# Side-chain substitutions in a minibinder against a Xanthomonadales protein

The target is a putative ATP-dependent zinc protease domain-containing protein from Xanthomonadales, and the sequence shown may be just one domain of it.

Target sequence: METTVVLGWREWVALPGLGIEAVRAKVDSGARTSALHVDAQWRFHEQGAPWVGFRVTPGTRCQAAVEAAAPIRDERVVTDSGGHRTLRTFLRTTLVLGGVEREIEINLAQRQGMLFPMLLGRTAMARAFTVDPSRSFLHGRARPHVALPPSMPGMPLP

Starting minibinder, 88 residues: DEVDFYLGVFEVLDEQVSDPEQQFRARLMINLAERVRRAAARGLTPEEARRARRYVRRNAERFLRAYRAHGVDVDEAERRGRERARRR

The predicted pose of the binder on its target:
Amino acid sequence: METTVVLGWREWVALPGLGIEAVRAKVDSGARTSALHVDAQWRFHEQGAPWVGFRVTPGTRCQAAVEAAAPIRDERVVTDSGGHRTLRTFLRTTLVLGGVEREIEINLAQRQGMLFPMLLGRTAMARAFTVDPSRSFLHGRARPHVALPPSMPGMPLP
Amino acid sequence: DEVDFYLGVFEVLDEQVSDPEQQFRARLMINLAERVRRAAARGLTPEEARRARRYVRRNAERFLRAYRAHGVDVDEAERRGRERARRR
């Protein structure tokens, strides 16, 4: 097998295309698609295409919230572990973790106060990562660098 | 210095406007400008730095045109933003 990067059961993850330099994440092998828990989200259109704006608190309550936006790639009903069905917005963005950069799909879940705002699902981990459940935060925070999205959403002119 | 200027301008706009859409747009620019500033402080190649600054300027100018079209006093925000940039 090709060499994979070992993760602890929890890690700091960068989502530079969303302007998130570090978000607290845990591994969730029970989920296909990764999730990002946001404090608030709202939909809008930019140049005729649907977008989602959102606010995420990336770690402890002492860390400032981050405002972000991305094009909506899909919307699907998701049933959570409690049986609640919600329509969730899906987006694609770049994951940076452990020296690996890859495009992943994430869905947005609206819940505040999560100890782990991000959950890493199987599609984010497949063929790139393995997990040591006895370890934590093996890779530290990614170095700051600038990922510039293709466009920034503007305000409509009146 | 140009990035510090726009950071200051959008911080002022975020404080001035009460419309949530206008505040959200200012905060997107604040986040972008702060990321560029931090990356520059830790070291960017000259090409990366030029690209990042150009990106900030282009988007900032577009956003400021839109704020002005909505009746926001952008001239005042620029003046106050420059003062904030000098204090950094």

All structures and outcomes here are computed rather than measured, with each change judged by how convincing the predicted interface looks.

The site combines strands and loops. The target's strands present aromatic W42 and F44 along with charged R55 and E67. Its loops supply G19, E21 and a C-terminal tail, R143 to P158, rich in proline and methionine. Helix 2 of the starting binder reaches both strands and loops, while helix 3 follows the tail.

Each mutant is made from, and compared with, the best design so far, called the parent. Substitutions always refer to the binder.

## R27E/L32M

The R27E/L32M mutant underperforms in silico. In the parent's helix 2, R27 forms a salt bridge with target E67, despite lying near target R55, and L32 rests against target M152. Glutamate might suit the target's arginine but would repel its glutamate. The mutant cannot be placed reliably, so this explanation is tentative, and L32M may also contribute.

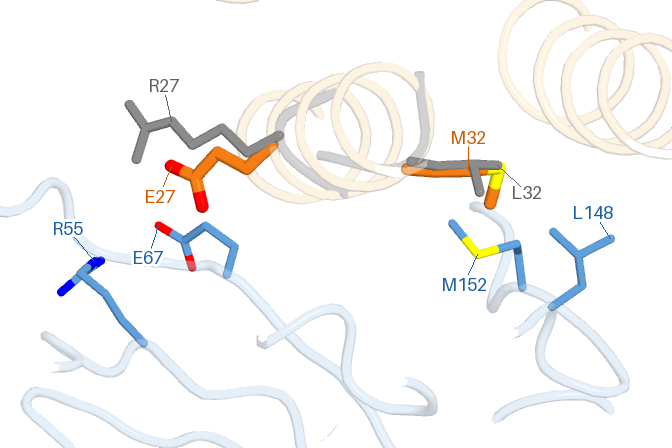
R27E/L32M overlaid on the parent's pose, with old side chains in gray, new ones in orange and target R55, E67, L148 and M152 in blue. Here and below, any dashes link polar atoms that lie close in one sampled model; a bond that most other predictions lack is treated as absent in the text.

## R27K/R38P/A66G

The predicted effect of R27K/R38P/A66G is strongly negative. Binder R27 and R38 pair with target E67 and E21 in the parent, and A66 in helix 3 meets target M155. No dependable binding mode emerges for the mutant. Proline removes a charge and a backbone hydrogen-bond donor, while glycine adds flexibility, so weakened helices are a plausible cause.

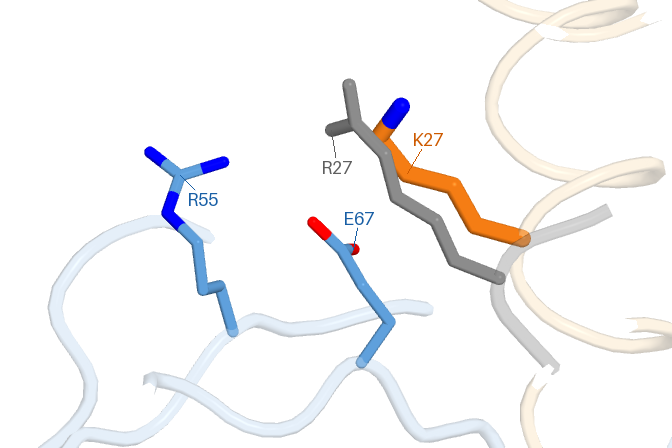
R27K beside target R55 and E67.

## N31S/Y67Q/H70N

With N31S/Y67Q/H70N, the design comes out behind in the prediction. Binder N31 only grazes the target, but in helix 3, Y67 lies against target M155, and H70 touches target P158 and hydrogen-bonds to the backbone of target P156. Exchanging these rings for polar amides may loosen the hold on the tail, although the mutant's position is too uncertain to show it.

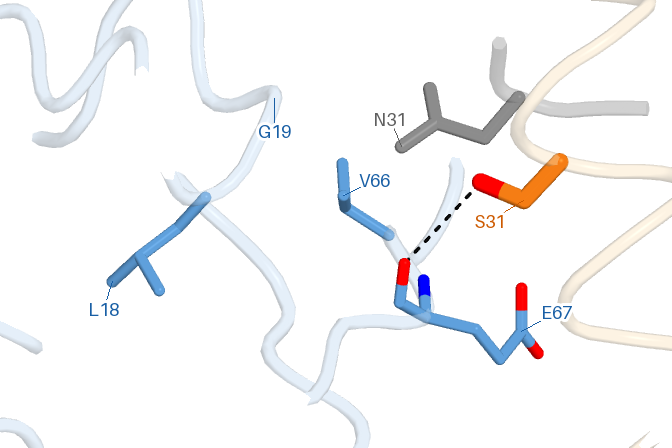
N31S near target L18, G19, V66 and E67.

## R27V/R51K/Y55D

R27V/R51K/Y55D underperforms by a wide margin in silico. In the parent's helix 3, R51 touches target L148, while Y55 covers target L148, P149 and M152 and hydrogen-bonds to the tail's backbone. The mutant has no reliable pose. Aspartate probably suits this nonpolar patch poorly, and valine cannot reproduce the salt bridge from binder R27 to target E67.

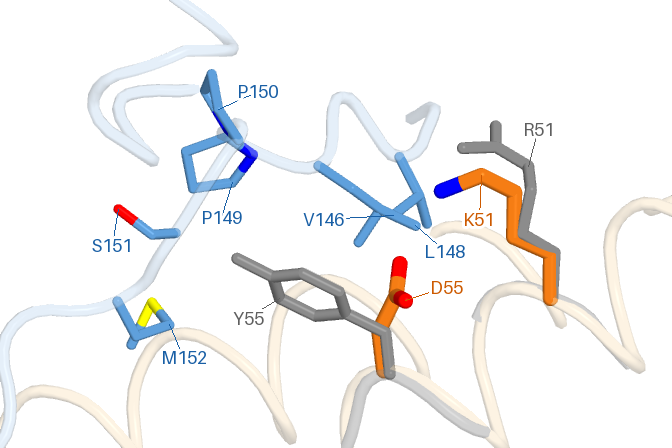
Y55D and R51K overlaid on the parent's pose, with target V146 and L148 through M152.

## N31H/R51F/A52S

For N31H/R51F/A52S, the predicted effect is large and negative. Binder N31 and A52 make only glancing contacts in the parent, and R51 leans on target L148. The new rings may be awkward to accommodate, but without a trustworthy mutant complex the contacts do not explain the loss.

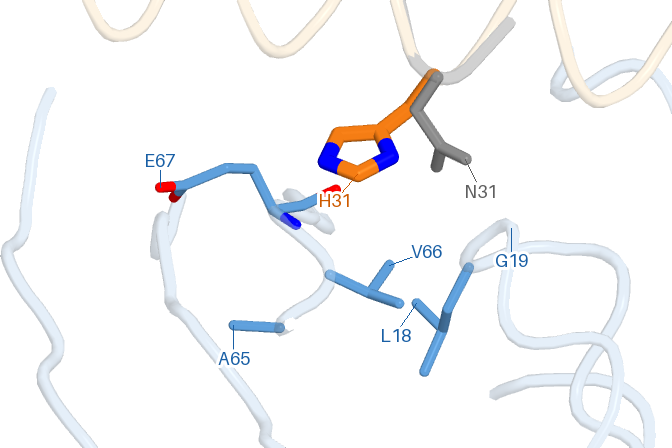
N31H overlaid on the parent's pose, among target L18, G19, A65, V66 and E67.

## N31Q

N31Q alone comes out behind in the prediction. It retains the amide and lengthens the side chain by a methylene group, at a helix 2 position that brushes target L18, G19, V66 and E67. The mutant's placement is uncertain, and these light contacts offer no clear reason why.

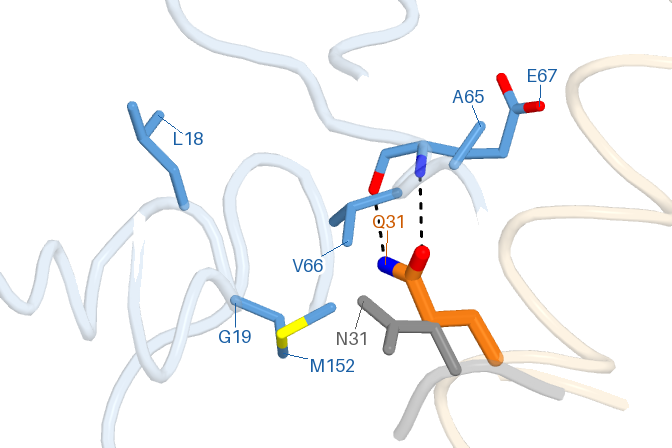
N31Q with target L18, G19, A65, V66, E67 and M152.

## N59L/A66V

The N59L/A66V mutant underperforms in silico, so the starting design is still the parent. Its N59 and A66, both in helix 3, contact target M152 and M155 respectively. The mutant shifts on the target, leaving L59 skimming target F44 and E46 and V66 without a steady partner. Helix 2 gains contacts with target W42 and F54 but loses others with F44, G154 and M155. The branched side chains may fit poorly in the original arrangement along the tail.

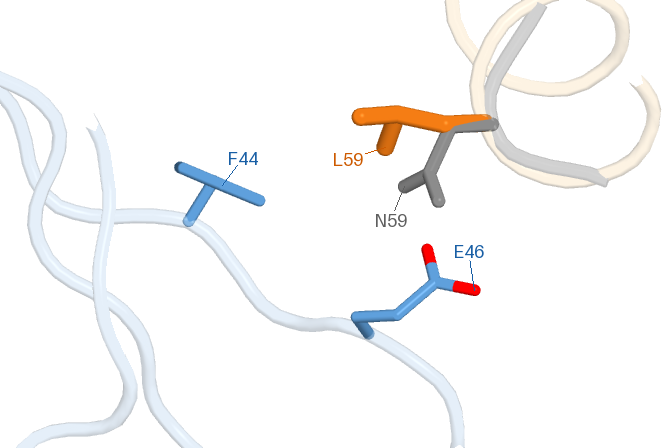
N59L near target F44 and E46, with the parent overlaid on the mutant's pose.

## R25F/A52I/N59H

The R25F/A52I/N59H mutant outperforms in silico and becomes the parent. In helix 2, F25 gives up the arginine's hydrogen bond to the backbone of target G154, but keeps its packing against target F44, G154 and M155 and adds P153 and P156. A phenyl ring is chemically well matched to such aromatic and proline-rich surroundings.

In helix 3, I52 settles against target V146, which alanine scarcely reached, and H59 maintains contact with target M152. Binder N31 gains a hydrogen bond to the backbone of target E67, while binder F24, L28 and L32 lose some packing. Better nonpolar fit along the tail may explain the gain, but no single substitution can take the credit.

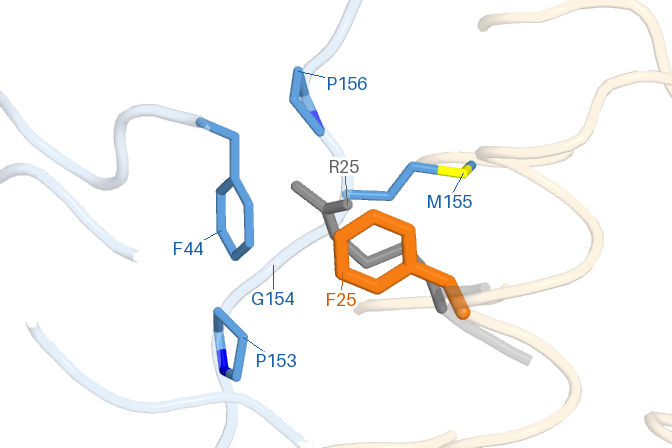
R25F among target F44 and P153 through P156.

## A26L/L28Y/R42L

A26L/L28Y/R42L, all in helix 2, comes out far behind in the prediction. Position 26 has no steady target contact in either design. Y28 keeps the leucine's contacts with target E67 and A68 but meets P153 in place of M152. L42 touches target P144 without the arginine's hydrogen bond to its backbone. Although some packing is gained elsewhere, binder N31 loses its hydrogen bond, and binder Q22 and R35 lose packing. The bulkier tyrosine may be disturbing how the helix sits.

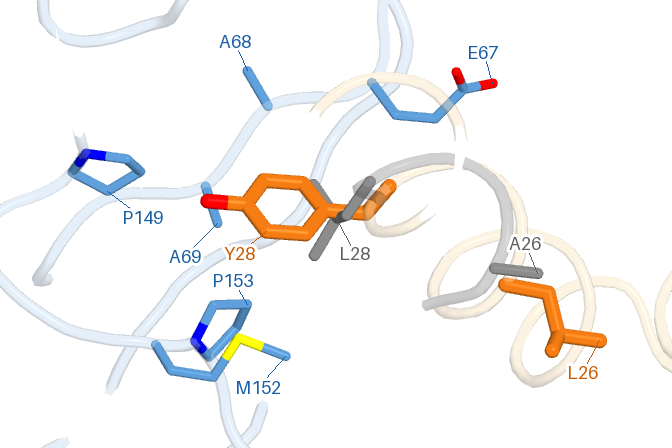
L28Y and A26L with target E67, A68, A69, P149, M152 and P153.

## E21M

The predicted effect of E21M is positive, and the substitution is carried forward. Binder E21, in helix 2, lies against target W42 and P156, whereas methionine contacts target F44. A flexible, uncharged side chain probably suits this aromatic patch better than a carboxylate, which is costly to remove from water. Elsewhere, binder A39 gains contact with target V146, and binder F63 loses contact with target P153.

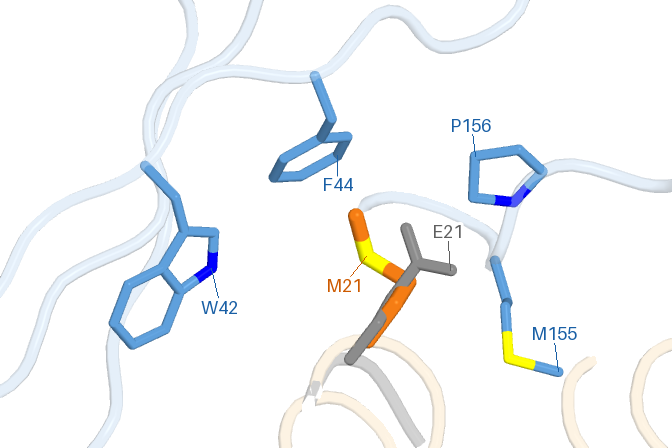
E21M beside target W42, F44, M155 and P156.

## R35K

R35K underperforms heavily in silico. From helix 2, the parent's R35 lies against target G19 and E21 and hydrogen-bonds to the backbones of target G19 and A147. Lysine only brushes target G19 and P149, and the salt bridge between binder R27 and target E67 also disappears. Since the charge is unchanged, the likely difference is arginine's longer reach and its flat guanidinium group, which can donate hydrogen bonds in several directions.

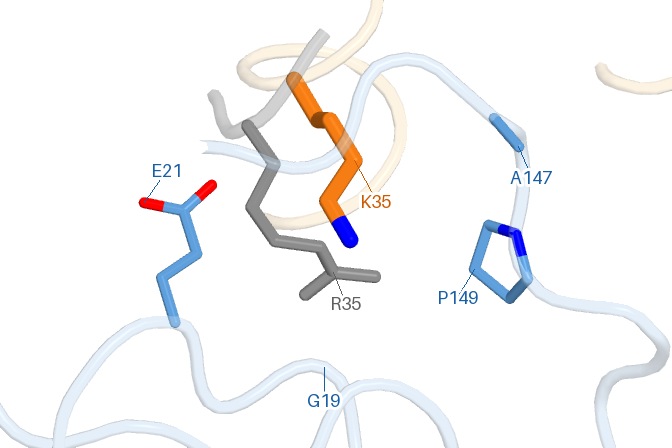
R35K with target G19, E21, A147 and P149.

## R38V/Y67F

The prediction puts R38V/Y67F behind the parent. Valine gives up the salt bridge to target E21 and hardly reaches target P144, and binder N31 loses its hydrogen bond to target E67. F67 contacts target M155 just as tyrosine does. The missing salt bridge is thus the more obvious suspect, though the two substitutions are not separated here.

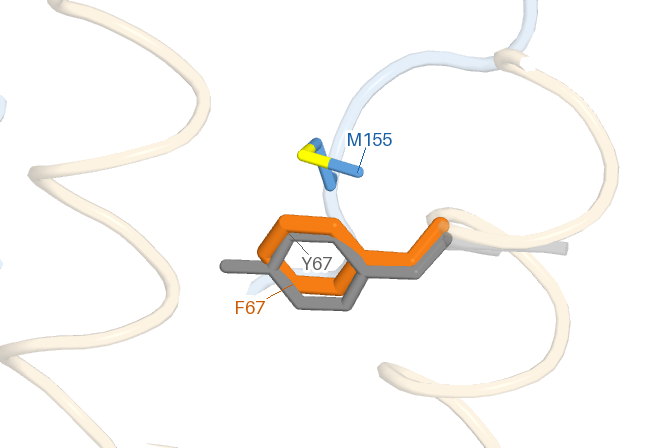
Y67F beside target M155.

## Y6K/F25H/R42L

Y6K/F25H/R42L has a strongly negative predicted effect. In the parent, Y6 in helix 1 has no steady target contact, and R42 now only skims target E21 and P144. F25, in contrast, nestles against target F44 and P153 through P156. The more polar histidine may serve this patch poorly, but the mutant cannot be positioned with confidence and the other substitutions could matter too.

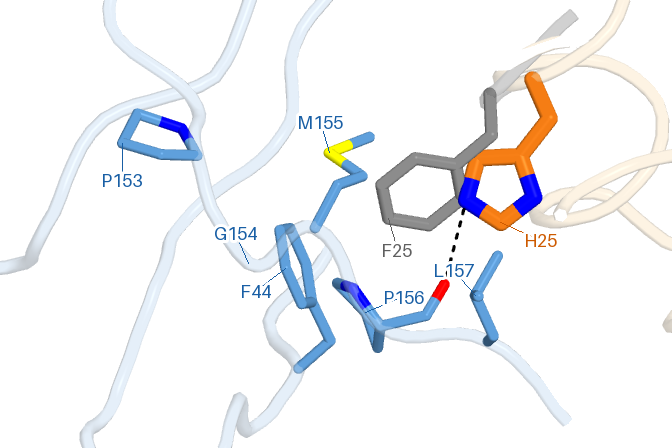
F25H among target F44 and P153 through L157.

## N31Q/R42Y

N31Q/R42Y comes out ahead in the prediction, and both substitutions pass into the parent. Q31 preserves the hydrogen bond to the backbone of target E67 and adds packing against target V66 and E67. Farther along helix 2, Y42 rests on target P144, a typical pairing of aromatic ring and proline.

N31Q was unfavorable by itself in the starting design. The intervening substitutions may have created a setting that suits glutamine, or R42Y may outweigh a continuing cost. This mutant cannot distinguish the two possibilities.

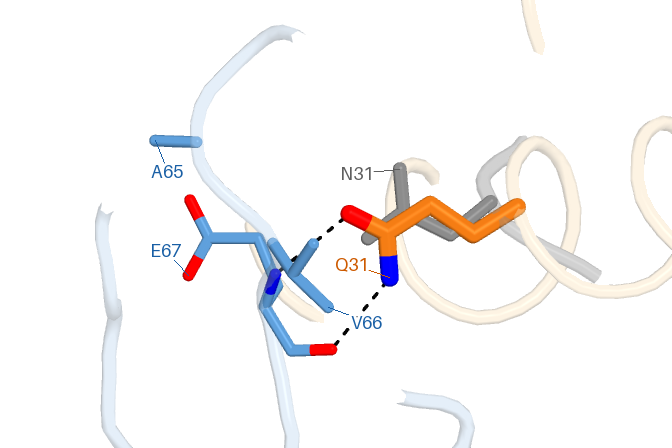
N31Q beside target A65, V66 and E67.

## Y42L

Y42L underperforms in silico. Both side chains contact target P144, so the difference is not explained by a lost partner. A flat aromatic face may simply cover the proline ring better than branched leucine does.

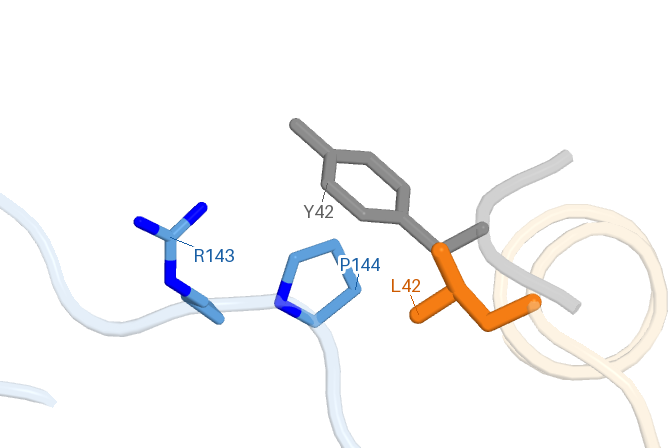
Y42L next to target R143 and P144.

## F25D/Q31F

The F25D/Q31F mutant falls far behind in the prediction, with no dependable binding mode. Aspartate puts a charge where binder F25 meets target F44 and the nonpolar tail. Phenylalanine at binder position 31 adds bulk and lacks an amide to bond with the backbone of target E67. Either mismatch could be responsible.

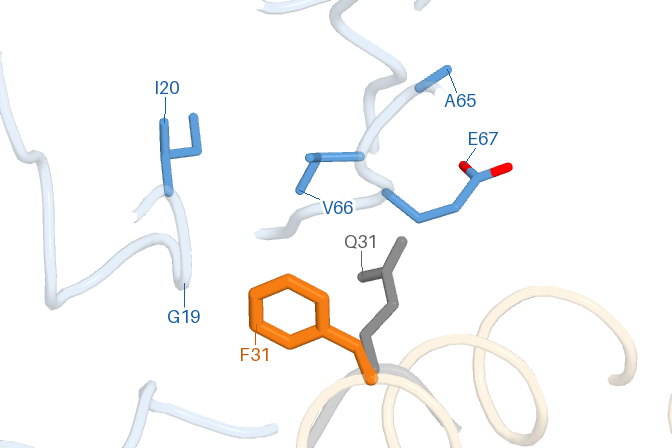
Q31F overlaid on the parent's pose, with target G19, I20, A65, V66 and E67.

## M29V/Y42S/H59Y

For M29V/Y42S/H59Y, the predicted effect is negative. The shorter V29 and S42 retain only faint contact with target M152 and P144, respectively. Y59 still meets target M152, but binder F63 switches from that residue to target M155. A new salt bridge between binder R62 and target E46 apparently fails to make up for the thinner packing.

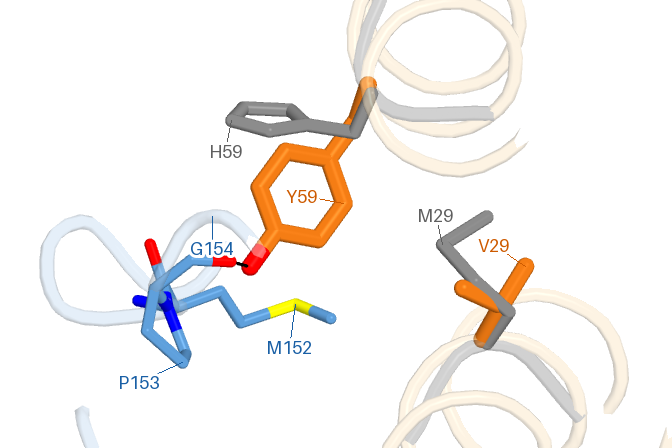
H59Y and M29V around target M152, P153 and G154.

## R38F

R38F underperforms markedly in silico and is not retained. The parent's R38 forms a salt bridge with target E21, whereas phenylalanine finds no steady partner. Binder R27 also loses its salt bridge to target E67, and Y42 its packing on target P144, although binder R62 gains a salt bridge to target E46. Together with the proline and valine mutants, this suggests that R38 helps hold helix 2 in place.

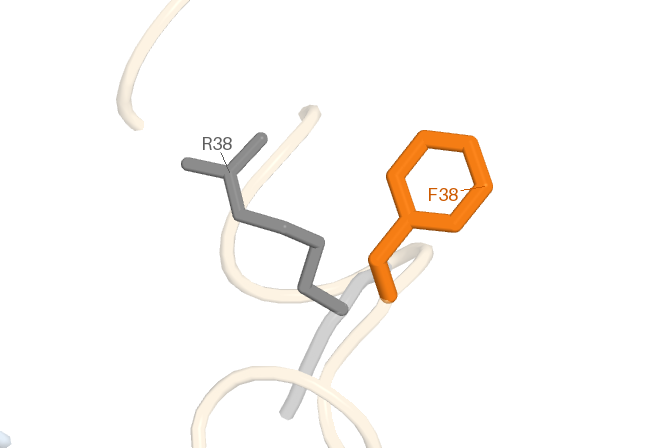
R38F with the parent overlaid on the mutant's pose and no target residue near enough to be drawn.

## The E21M/R25F/N31Q/R42Y/A52I/N59H design

The best design overall carries E21M/R25F/N31Q/R42Y/A52I/N59H. It comes out far ahead of the starting design in the prediction, and its interface is modelled with confidence.

Final sequence: DEVDFYLGVFEVLDEQVSDPMQQFFARLMIQLAERVRRAAAYGLTPEEARRIRRYVRRHAERFLRAYRAHGVDVDEAERRGRERARRR

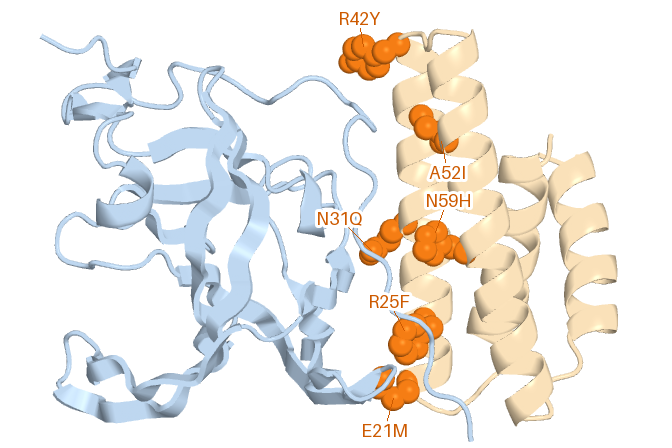
The whole final complex, with the target in pale blue, the binder in pale orange and the side chains that differ from the start as orange spheres.

## What this target wants from a binder

The predictions favor nonpolar coverage of the target's aromatic patch and tail. Binder M21 and F24 cover target W42 and F44, and binder F25 spans target F44 and P153 through P156. Along the tail, binder Y42 meets target P144, where tyrosine is preferred to leucine, and I52 meets target V146. Binder M29, Y55, H59 and F63 surround target M152, while binder A66, Y67 and H70 follow the tail toward its end. Many of these positions were changed only in combination, or not at all, so their individual importance is inferred.

The predictions also favor specific polar groups along helix 2. The clearest cases are arginine at binder position 35, beside target G19 and E21, and at position 38, paired with target E21. Less directly supported are the salt bridge from binder R27 to target E67 and an amide at binder position 31 bonded to that residue's backbone. The preferred length of the amide may depend on its surroundings.

By the same predictions, the choices to avoid are charged or more polar replacements at binder positions 21, 25 and 55, shortened side chains against the tail, helix-destabilizing residues, and the loss of R35 or R38. Added hydrophobicity appears useful where it meets a nonpolar partner without displacing the binder or sacrificing a salt bridge.